Interviewer: The target is an immunity protein 35 domain-containing protein from Streptomyces.

Target sequence: MLDRKEAQELAARYLDEQSRSWPSNDVRLILESCFIDGDRFIGPFNTIRFLDHDDEMERIAGNYPVCVDLKTGECGFITRAEADDFMDRGLF

Starting nanobody, numbered sequentially along the chain: QVQLVQSGGGLVQAGGSLRLSCAASVRLNFNYIMGWYRQAPGKQRELVADISYGGRTYYADSGKGRFTISRDNAKNTVYLQMNRLKPEDTAVYYCHASLRFMKDYGAWGQGTQVTVSS

Predicted complex (target, then binder):
Amino acid sequence: MLDRKEAQELAARYLDEQSRSWPSNDVRLILESCFIDGDRFIGPFNTIRFLDHDDEMERIAGNYPVCVDLKTGECGFITRAEADDFMDRGLF
Amino acid sequence: QVQLVQSGGGLVQAGGSLRLSCAASVRLNFNYIMGWYRQAPGKQRELVADISYGGRTYYADSGKGRFTISRDNAKNTVYLQMNRLKPEDTAVYYCHASLRFMKDYGAWGQGTQVTVSS
């Protein structure tokens, strides 16, 4: 299984690859908000301008966290249903 | 489900003041930003001010210098003090709470009318 550091590196690369086509592509993981739930790494993210420069107008929506399967290394984004579950369990 | 219950608002003369309050039904953790939006007739809902768990604030230009946002994390409540009100501040004001990292994931208050007469 991947460790946290390996999963975080995969998540960051996946986010860079996926975000290249986005209108606002200067995004990064929010390391202090990342966590592991079962066999998955969950990586919230937002724009660098919001996170590092306090530009609230650049805080984006519709950007569900990256997830990485710790067994396979498969990357994706969580669904709304998964976000709701994390909310109900206090992980968000 | 997070529910936001607003209080305050009403009719006030230009130059007057109002204080809006909004309480969340459950404790919101450090990932939540709380704030206020407003919507005048025929216009899109626009951000007025918001505040992070740690107290960092943002103000839209329309109210900068006249409005003050504050937050009591122990009470899960956000406040908007509006001073030197103008007729153009007339709108329905909505409380909003959302995840810091995902702006559209959260809840809206029921709205309260603020009417500023000349």

Designer: All structures and binding changes here are computed, and none is confirmed by measurement.

Interviewer: The first step pairs N29S with R100G. Binder N29 hydrogen-bonds to the backbone of target F92, while R100 forms a salt bridge with target E32 and rests against F50. Would you expect the pair to help engagement?

Designer: No, it should hinder engagement greatly. No reliable pose emerges. Glycine removes a charged side chain and may loosen CDR3, but either change could be responsible.

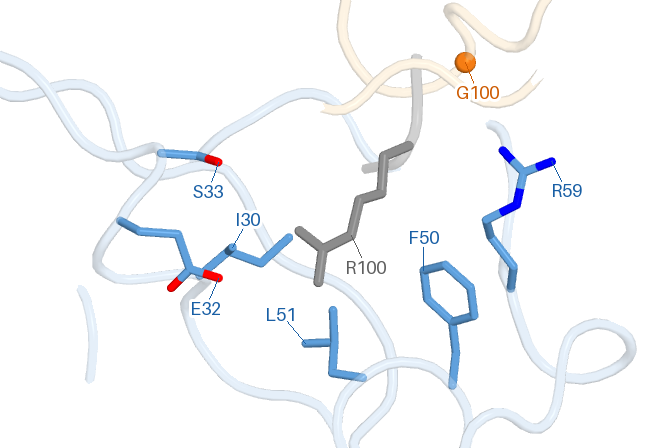
R100G laid onto the earlier pose near target E32 and F50, with the old side chain gray, the new residue orange and the target blue. Throughout, dashed lines are the polar contacts of just the one model drawn; some don't hold up in repeat predictions, and the text doesn't count them.

Interviewer: Binder F101 lies against target I30, P44 and F92, and its backbone bonds to N46 and N63. Binder D104 touches target A61 and hydrogen-bonds to the G62 backbone. What do F101M and D104N do to affinity?

Designer: They lower predicted affinity sharply. The binding pose is uncertain, so I can't trace the loss to either change.

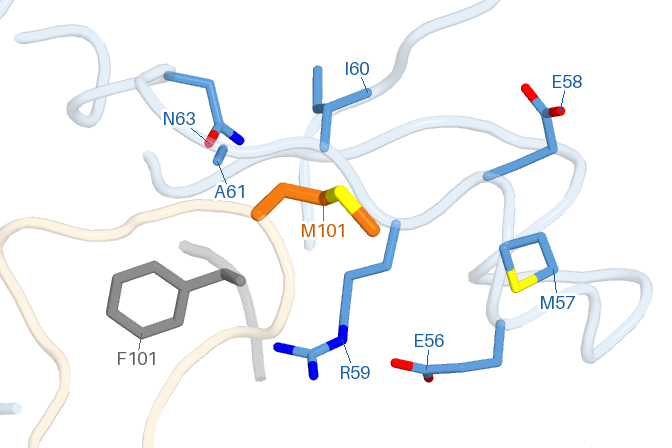
F101M laid onto the earlier pose, with target R59, I60, A61 and N63.

Interviewer: Binder S98, in CDR3, hydrogen-bonds to target R59. With S98L, would binding get stronger?

Designer: No, it is predicted to weaken greatly, with no dependable pose. Leucine lacks the hydroxyl for that bond, and its bulk may crowd the arginine.

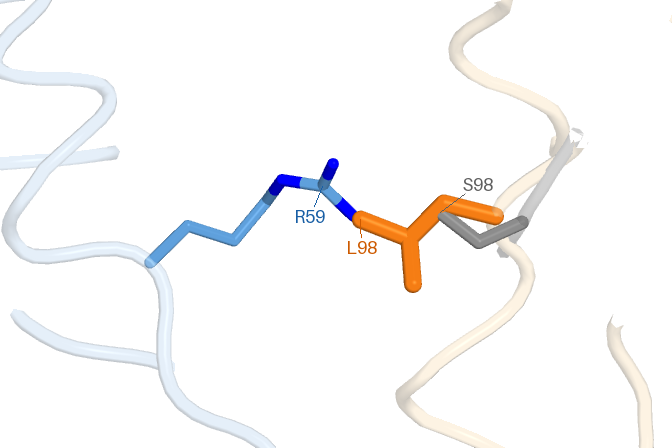
S98L laid onto the earlier pose beside target R59.

Interviewer: Binder Y32, in CDR1, contacts target M87, and D50, in CDR2, sits against target E56. Do Y32W and D50R give better affinity than the running best?

Designer: Yes, far better predicted affinity, and both carry forward. R50 replaces a repulsion between two acids with a salt bridge to target E56. W32 keeps target M87 and adds a hydrogen bond to the F92 backbone. Both plausibly contribute, though neither is tested alone.

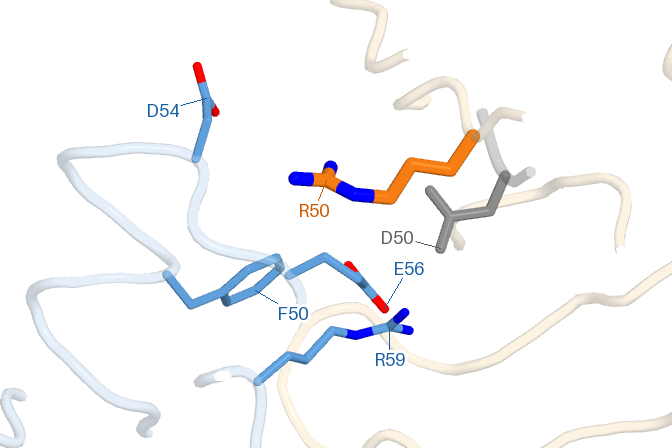
D50R with target F50, D54, E56 and R59.

Interviewer: Binder L99 leans on target F92 and bonds to R59 through its backbone. Is L99S tolerated?

Designer: No, much of the predicted affinity is lost. The backbone bond survives, but serine no longer reaches target F92. Binder M102 picks up that contact, apparently without making up for leucine's hydrophobic fit.

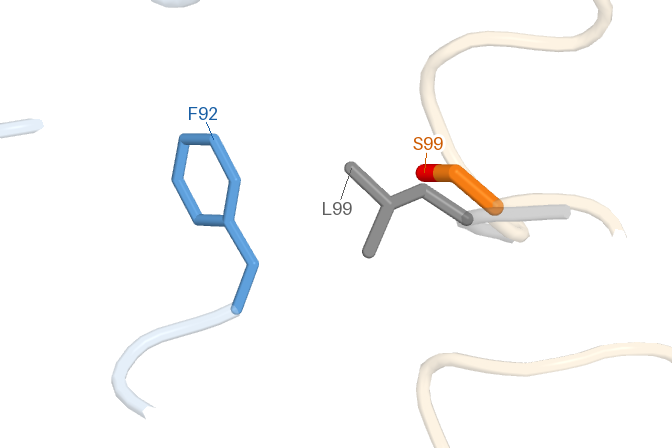
L99S beside target F92.

Interviewer: Binder R100 still meets target E32 and F50, and now has a backbone bond to R59. D104 still meets target A61 and G62. Tell me if R100E with D104N compromises binding.

Designer: Yes, severely in the model. E100 shifts to target I30 and L51 and bonds to N46 through its backbone, while N104 only grazes A61. An acid probably suits target E32 poorly, but the lost G62 bond could also matter.

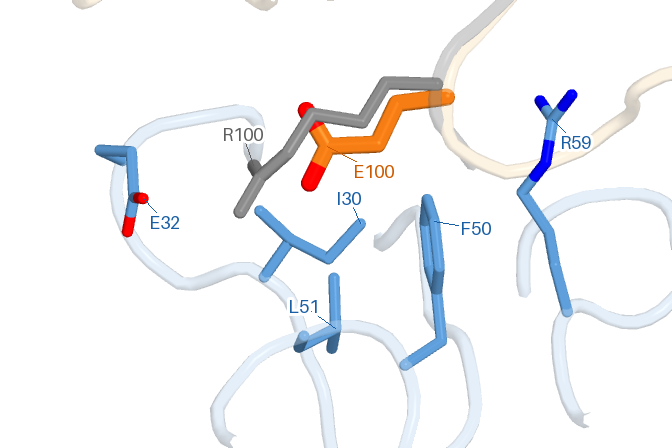
R100E with target I30, E32, F50, L51 and R59.

Interviewer: Binder F30 rests on target E32 and S33. Would you expect F30Y to help, together with D104K at the contact with target A61 and G62?

Designer: No, they should hinder engagement badly, and the model finds no convincing pose. Lysine cannot accept a backbone hydrogen bond as aspartate can, which may matter, though the added hydroxyl at binder position 30 is also a suspect.

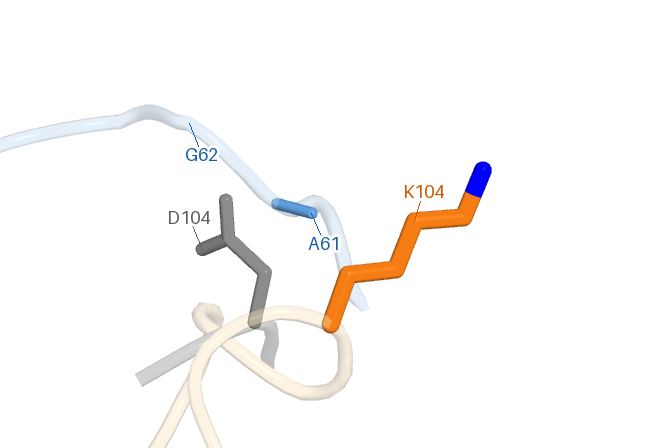
D104K laid onto the earlier pose near target A61 and G62.

Interviewer: Binder R56 forms a salt bridge with target D54. Binder Y105 lies along the target helix at R80, A83, D84 and M87, hydrogen-bonding to D84. What do R56N and Y105L do to affinity?

Designer: They leave predicted affinity about unchanged, so the running best stays. N56 hardly reaches target D54, while L105 contacts target R80, M87 and F92. The lost polar bonds may be dispensable, or new packing may offset them.

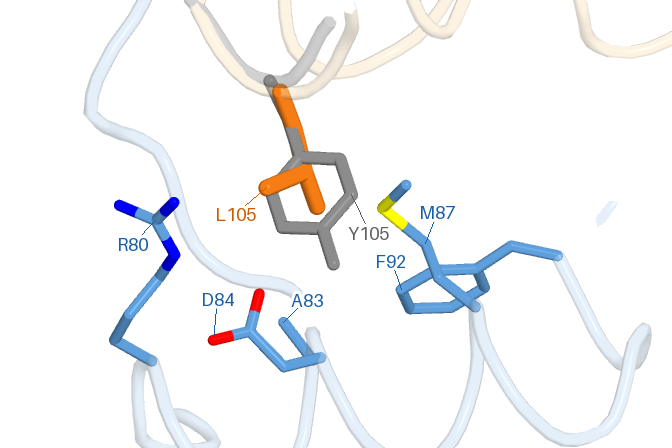
Y105L with target R80, A83, D84, M87 and F92.

Interviewer: Binder G54, in CDR2, has no steady contact with the target. With G54D, would binding get stronger?

Designer: Yes, it is predicted to strengthen, and the change joins the running best. The aspartate makes no steady contact either. Binder Y58 regains a contact with target E56 that it lost with Y32W and D50R, and R100 loses its backbone bond to target R59. These shifts don't clearly explain the gain.

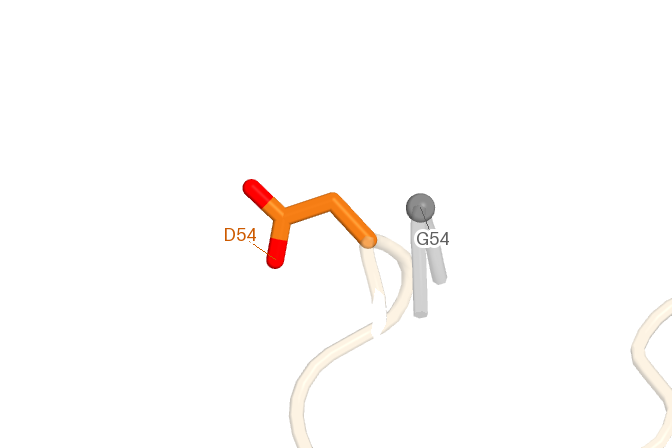
G54D, with no target residue close enough to be drawn.

Interviewer: Binder R100 engages target E32 and F50, and M102 touches target Y64. Do R100F and M102S give better affinity than the running best?

Designer: No, far poorer predicted affinity. F100 nestles among target I30, F50 and L51 but cannot pair with E32, and S102 only brushes N63 and Y64. Binder K103 also loses a salt bridge to target E56. The extra hydrophobic contact seems unable to cover these combined losses.

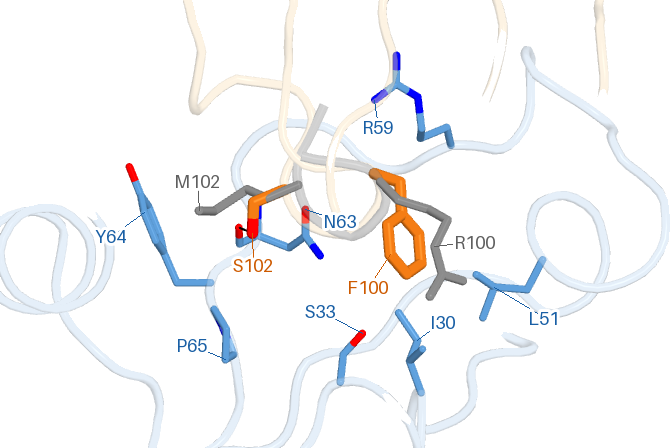
R100F and M102S with target I30, L51, N63 and Y64.

Interviewer: Back to binder L99, which touches target F92 and R59. Is L99F tolerated?

Designer: No, predicted affinity drops steeply. Phenylalanine keeps both contacts and adds target M87, so the contacts don't explain it. Since serine also fares badly, I infer that this spot favors leucine's size and shape.

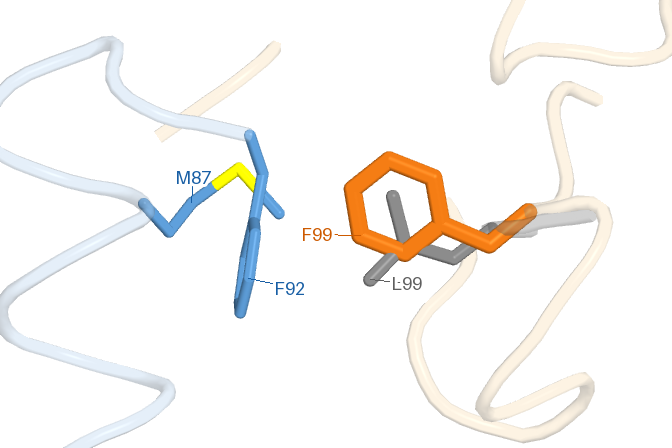
L99F beside target M87 and F92.

Interviewer: Binder K103 pairs with target E56, lies against R59 and A61, and bonds backbone to backbone with I60. Tell me if K103I compromises binding when combined with R100L, at the contact with target E32 and F50.

Designer: Yes, heavily in the prediction. L100 touches only target I30, and I103 retains only R59 and A61. Two salt bridges and a backbone bond vanish together, a likely cost on this acidic surface, though I can't apportion it.

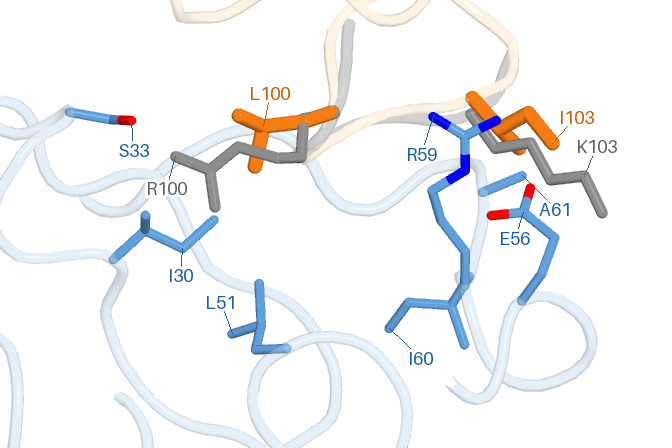
R100L and K103I with target I30, E56, R59, I60 and A61.

Interviewer: Binder N31 hydrogen-bonds to target S33. F101 contacts target I30, P44, P65 and F92, with backbone bonds to N46 and N63. Would you expect N31W and F101Q to help?

Designer: No, they should hinder engagement considerably. W31 lies against target E32 and S33 without the hydrogen bond. Q101 bonds to target S33 and keeps its backbone bonds, but gives up P65 and F92. Neighboring binder contacts shift too, so tryptophan's bulk, glutamine's polarity or both may be responsible.

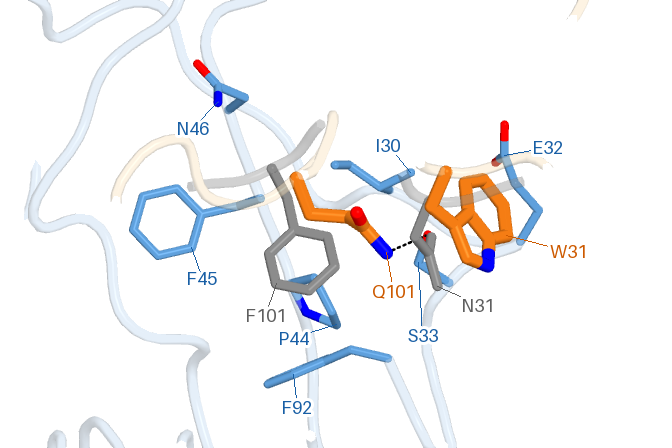
F101Q and N31W with target I30, E32, S33, P44 and N46.

Interviewer: What does R56V alone do to affinity, given binder R56's salt bridge with target D54?

Designer: It leaves predicted affinity about the same and isn't kept. Valine scarcely touches target D54. As with asparagine, losing this bridge seems to cost little, perhaps because water competes for the charges.

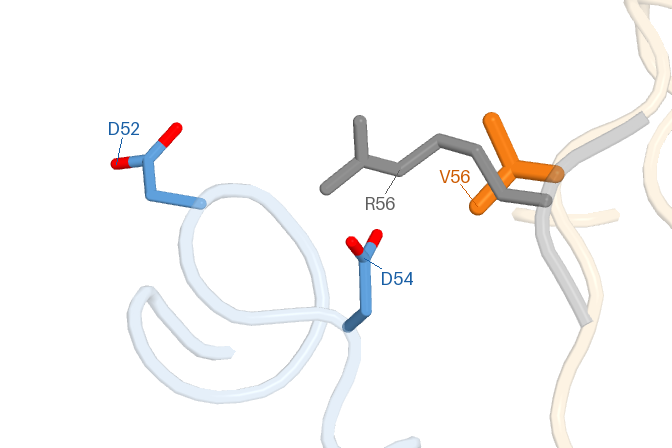
R56V near target D52 and D54.

Interviewer: Binder N29 bonds to the backbone of target F92. With N29Y, would binding get stronger?

Designer: No, it is predicted to weaken. Tyrosine finds no steady contact, and binder K103 loses its bridge to target E56. Asparagine's short amide probably has the right reach for that backbone bond.

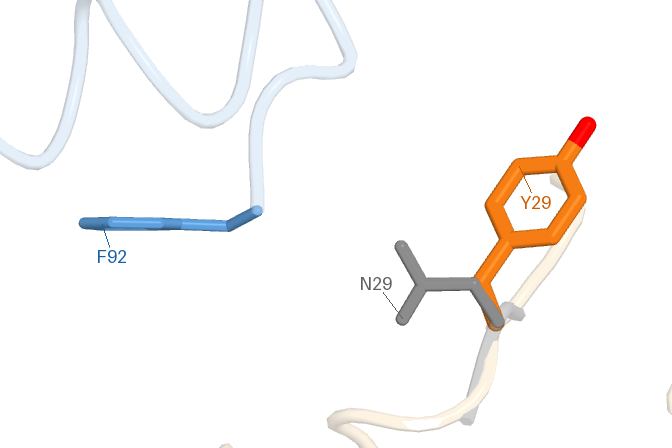
N29Y near target F92.

Interviewer: Binder Y58, in CDR2, sits against target E56. Does Y58F give better affinity than the running best?

Designer: No, predicted affinity is about equal, so tyrosine stays. Phenylalanine keeps target E56 and adds M57. The hydroxyl appears to contribute little.

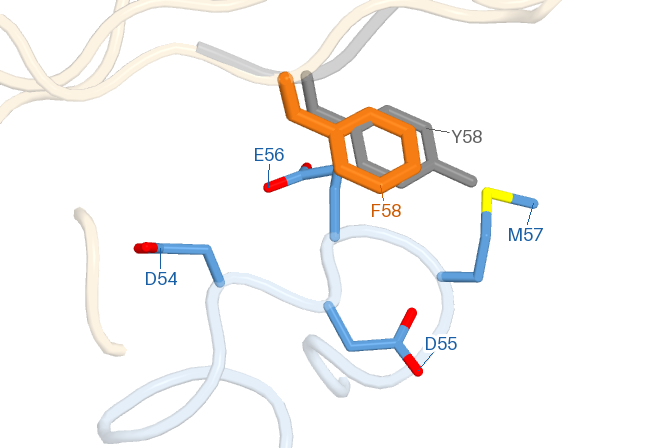
Y58F with target E56 and M57.

Interviewer: Is F101T tolerated, where binder F101 meets target I30, P44, P65 and F92, plus N46 and N63 through its backbone?

Designer: Yes, with predicted affinity about unchanged, though the running best keeps phenylalanine. Threonine retains only target P44 and the bond to N63. Binder R100 gains a backbone bond to target N46 and packs against E32, which may compensate. So the ring seems dispensable, and its removal alone need not explain the earlier paired losses.

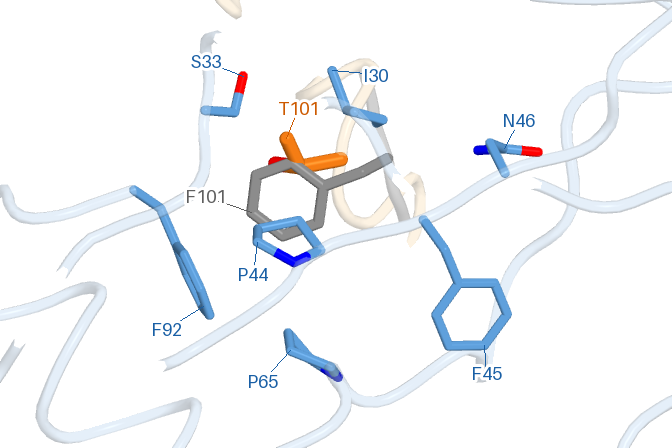
F101T with target I30, P44, N46, P65 and F92.

Interviewer: Binder R100 meets target E32 and F50, and Y105 meets target R80, A83, D84 and M87. Tell me if R100V with Y105H compromises binding.

Designer: Yes, predicted binding is weaker. V100 keeps target F50 but loses the salt bridge, while H105 touches target Y64 and M87 and loses the D84 bond. Every replacement of R100 forfeits the bridge and fares worse, which suggests it matters, but each comes with a second change.

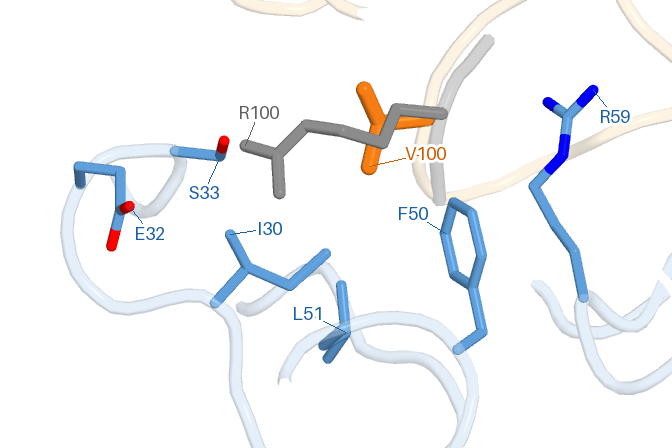
R100V with target I30, E32, F50 and L51.

Interviewer: Which design is best overall?

Designer: The one carrying Y32W, D50R and G54D. It is predicted to bind far better than the start, with a confidently modelled interface.

Its sequence: QVQLVQSGGGLVQAGGSLRLSCAASVRLNFNWIMGWYRQAPGKQRELVARISYDGRTYYADSGKGRFTISRDNAKNTVYLQMNRLKPEDTAVYYCHASLRFMKDYGAWGQGTQVTVSS

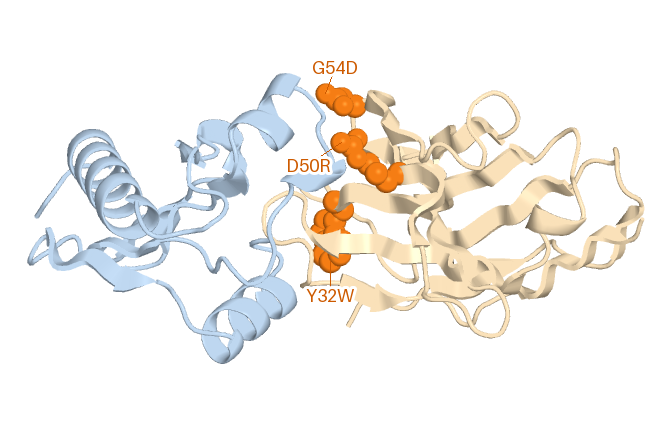
The final complex, with the target pale blue, the binder pale orange and the changed side chains as orange spheres.

Interviewer: What does this target want from a binder?

Designer: The predictions favor an interface carried largely by CDR3, with small, polar S98 at target R59 and medium-sized, hydrophobic L99 against target F92. In CDR1, they favor N29's amide at the F92 backbone. Binder D54 helps for reasons the contacts don't reveal.

With less certainty, because the changes come in pairs, they favor positive side chains facing the target's acids: binder R50 and K103 at E56, and R100 at E32. The same caution applies to binder W32 against target M87 and D104 at the target G62 backbone.

Binder positions 56 and 58 look permissive, 101 accepts threonine, and 105 may accept leucine. The predictions argue against bulk at binder positions 29 and 98, a small polar or aromatic side chain at 99, and probably acids facing target E32 or E56. Extra contacts alone do not reliably improve predicted binding.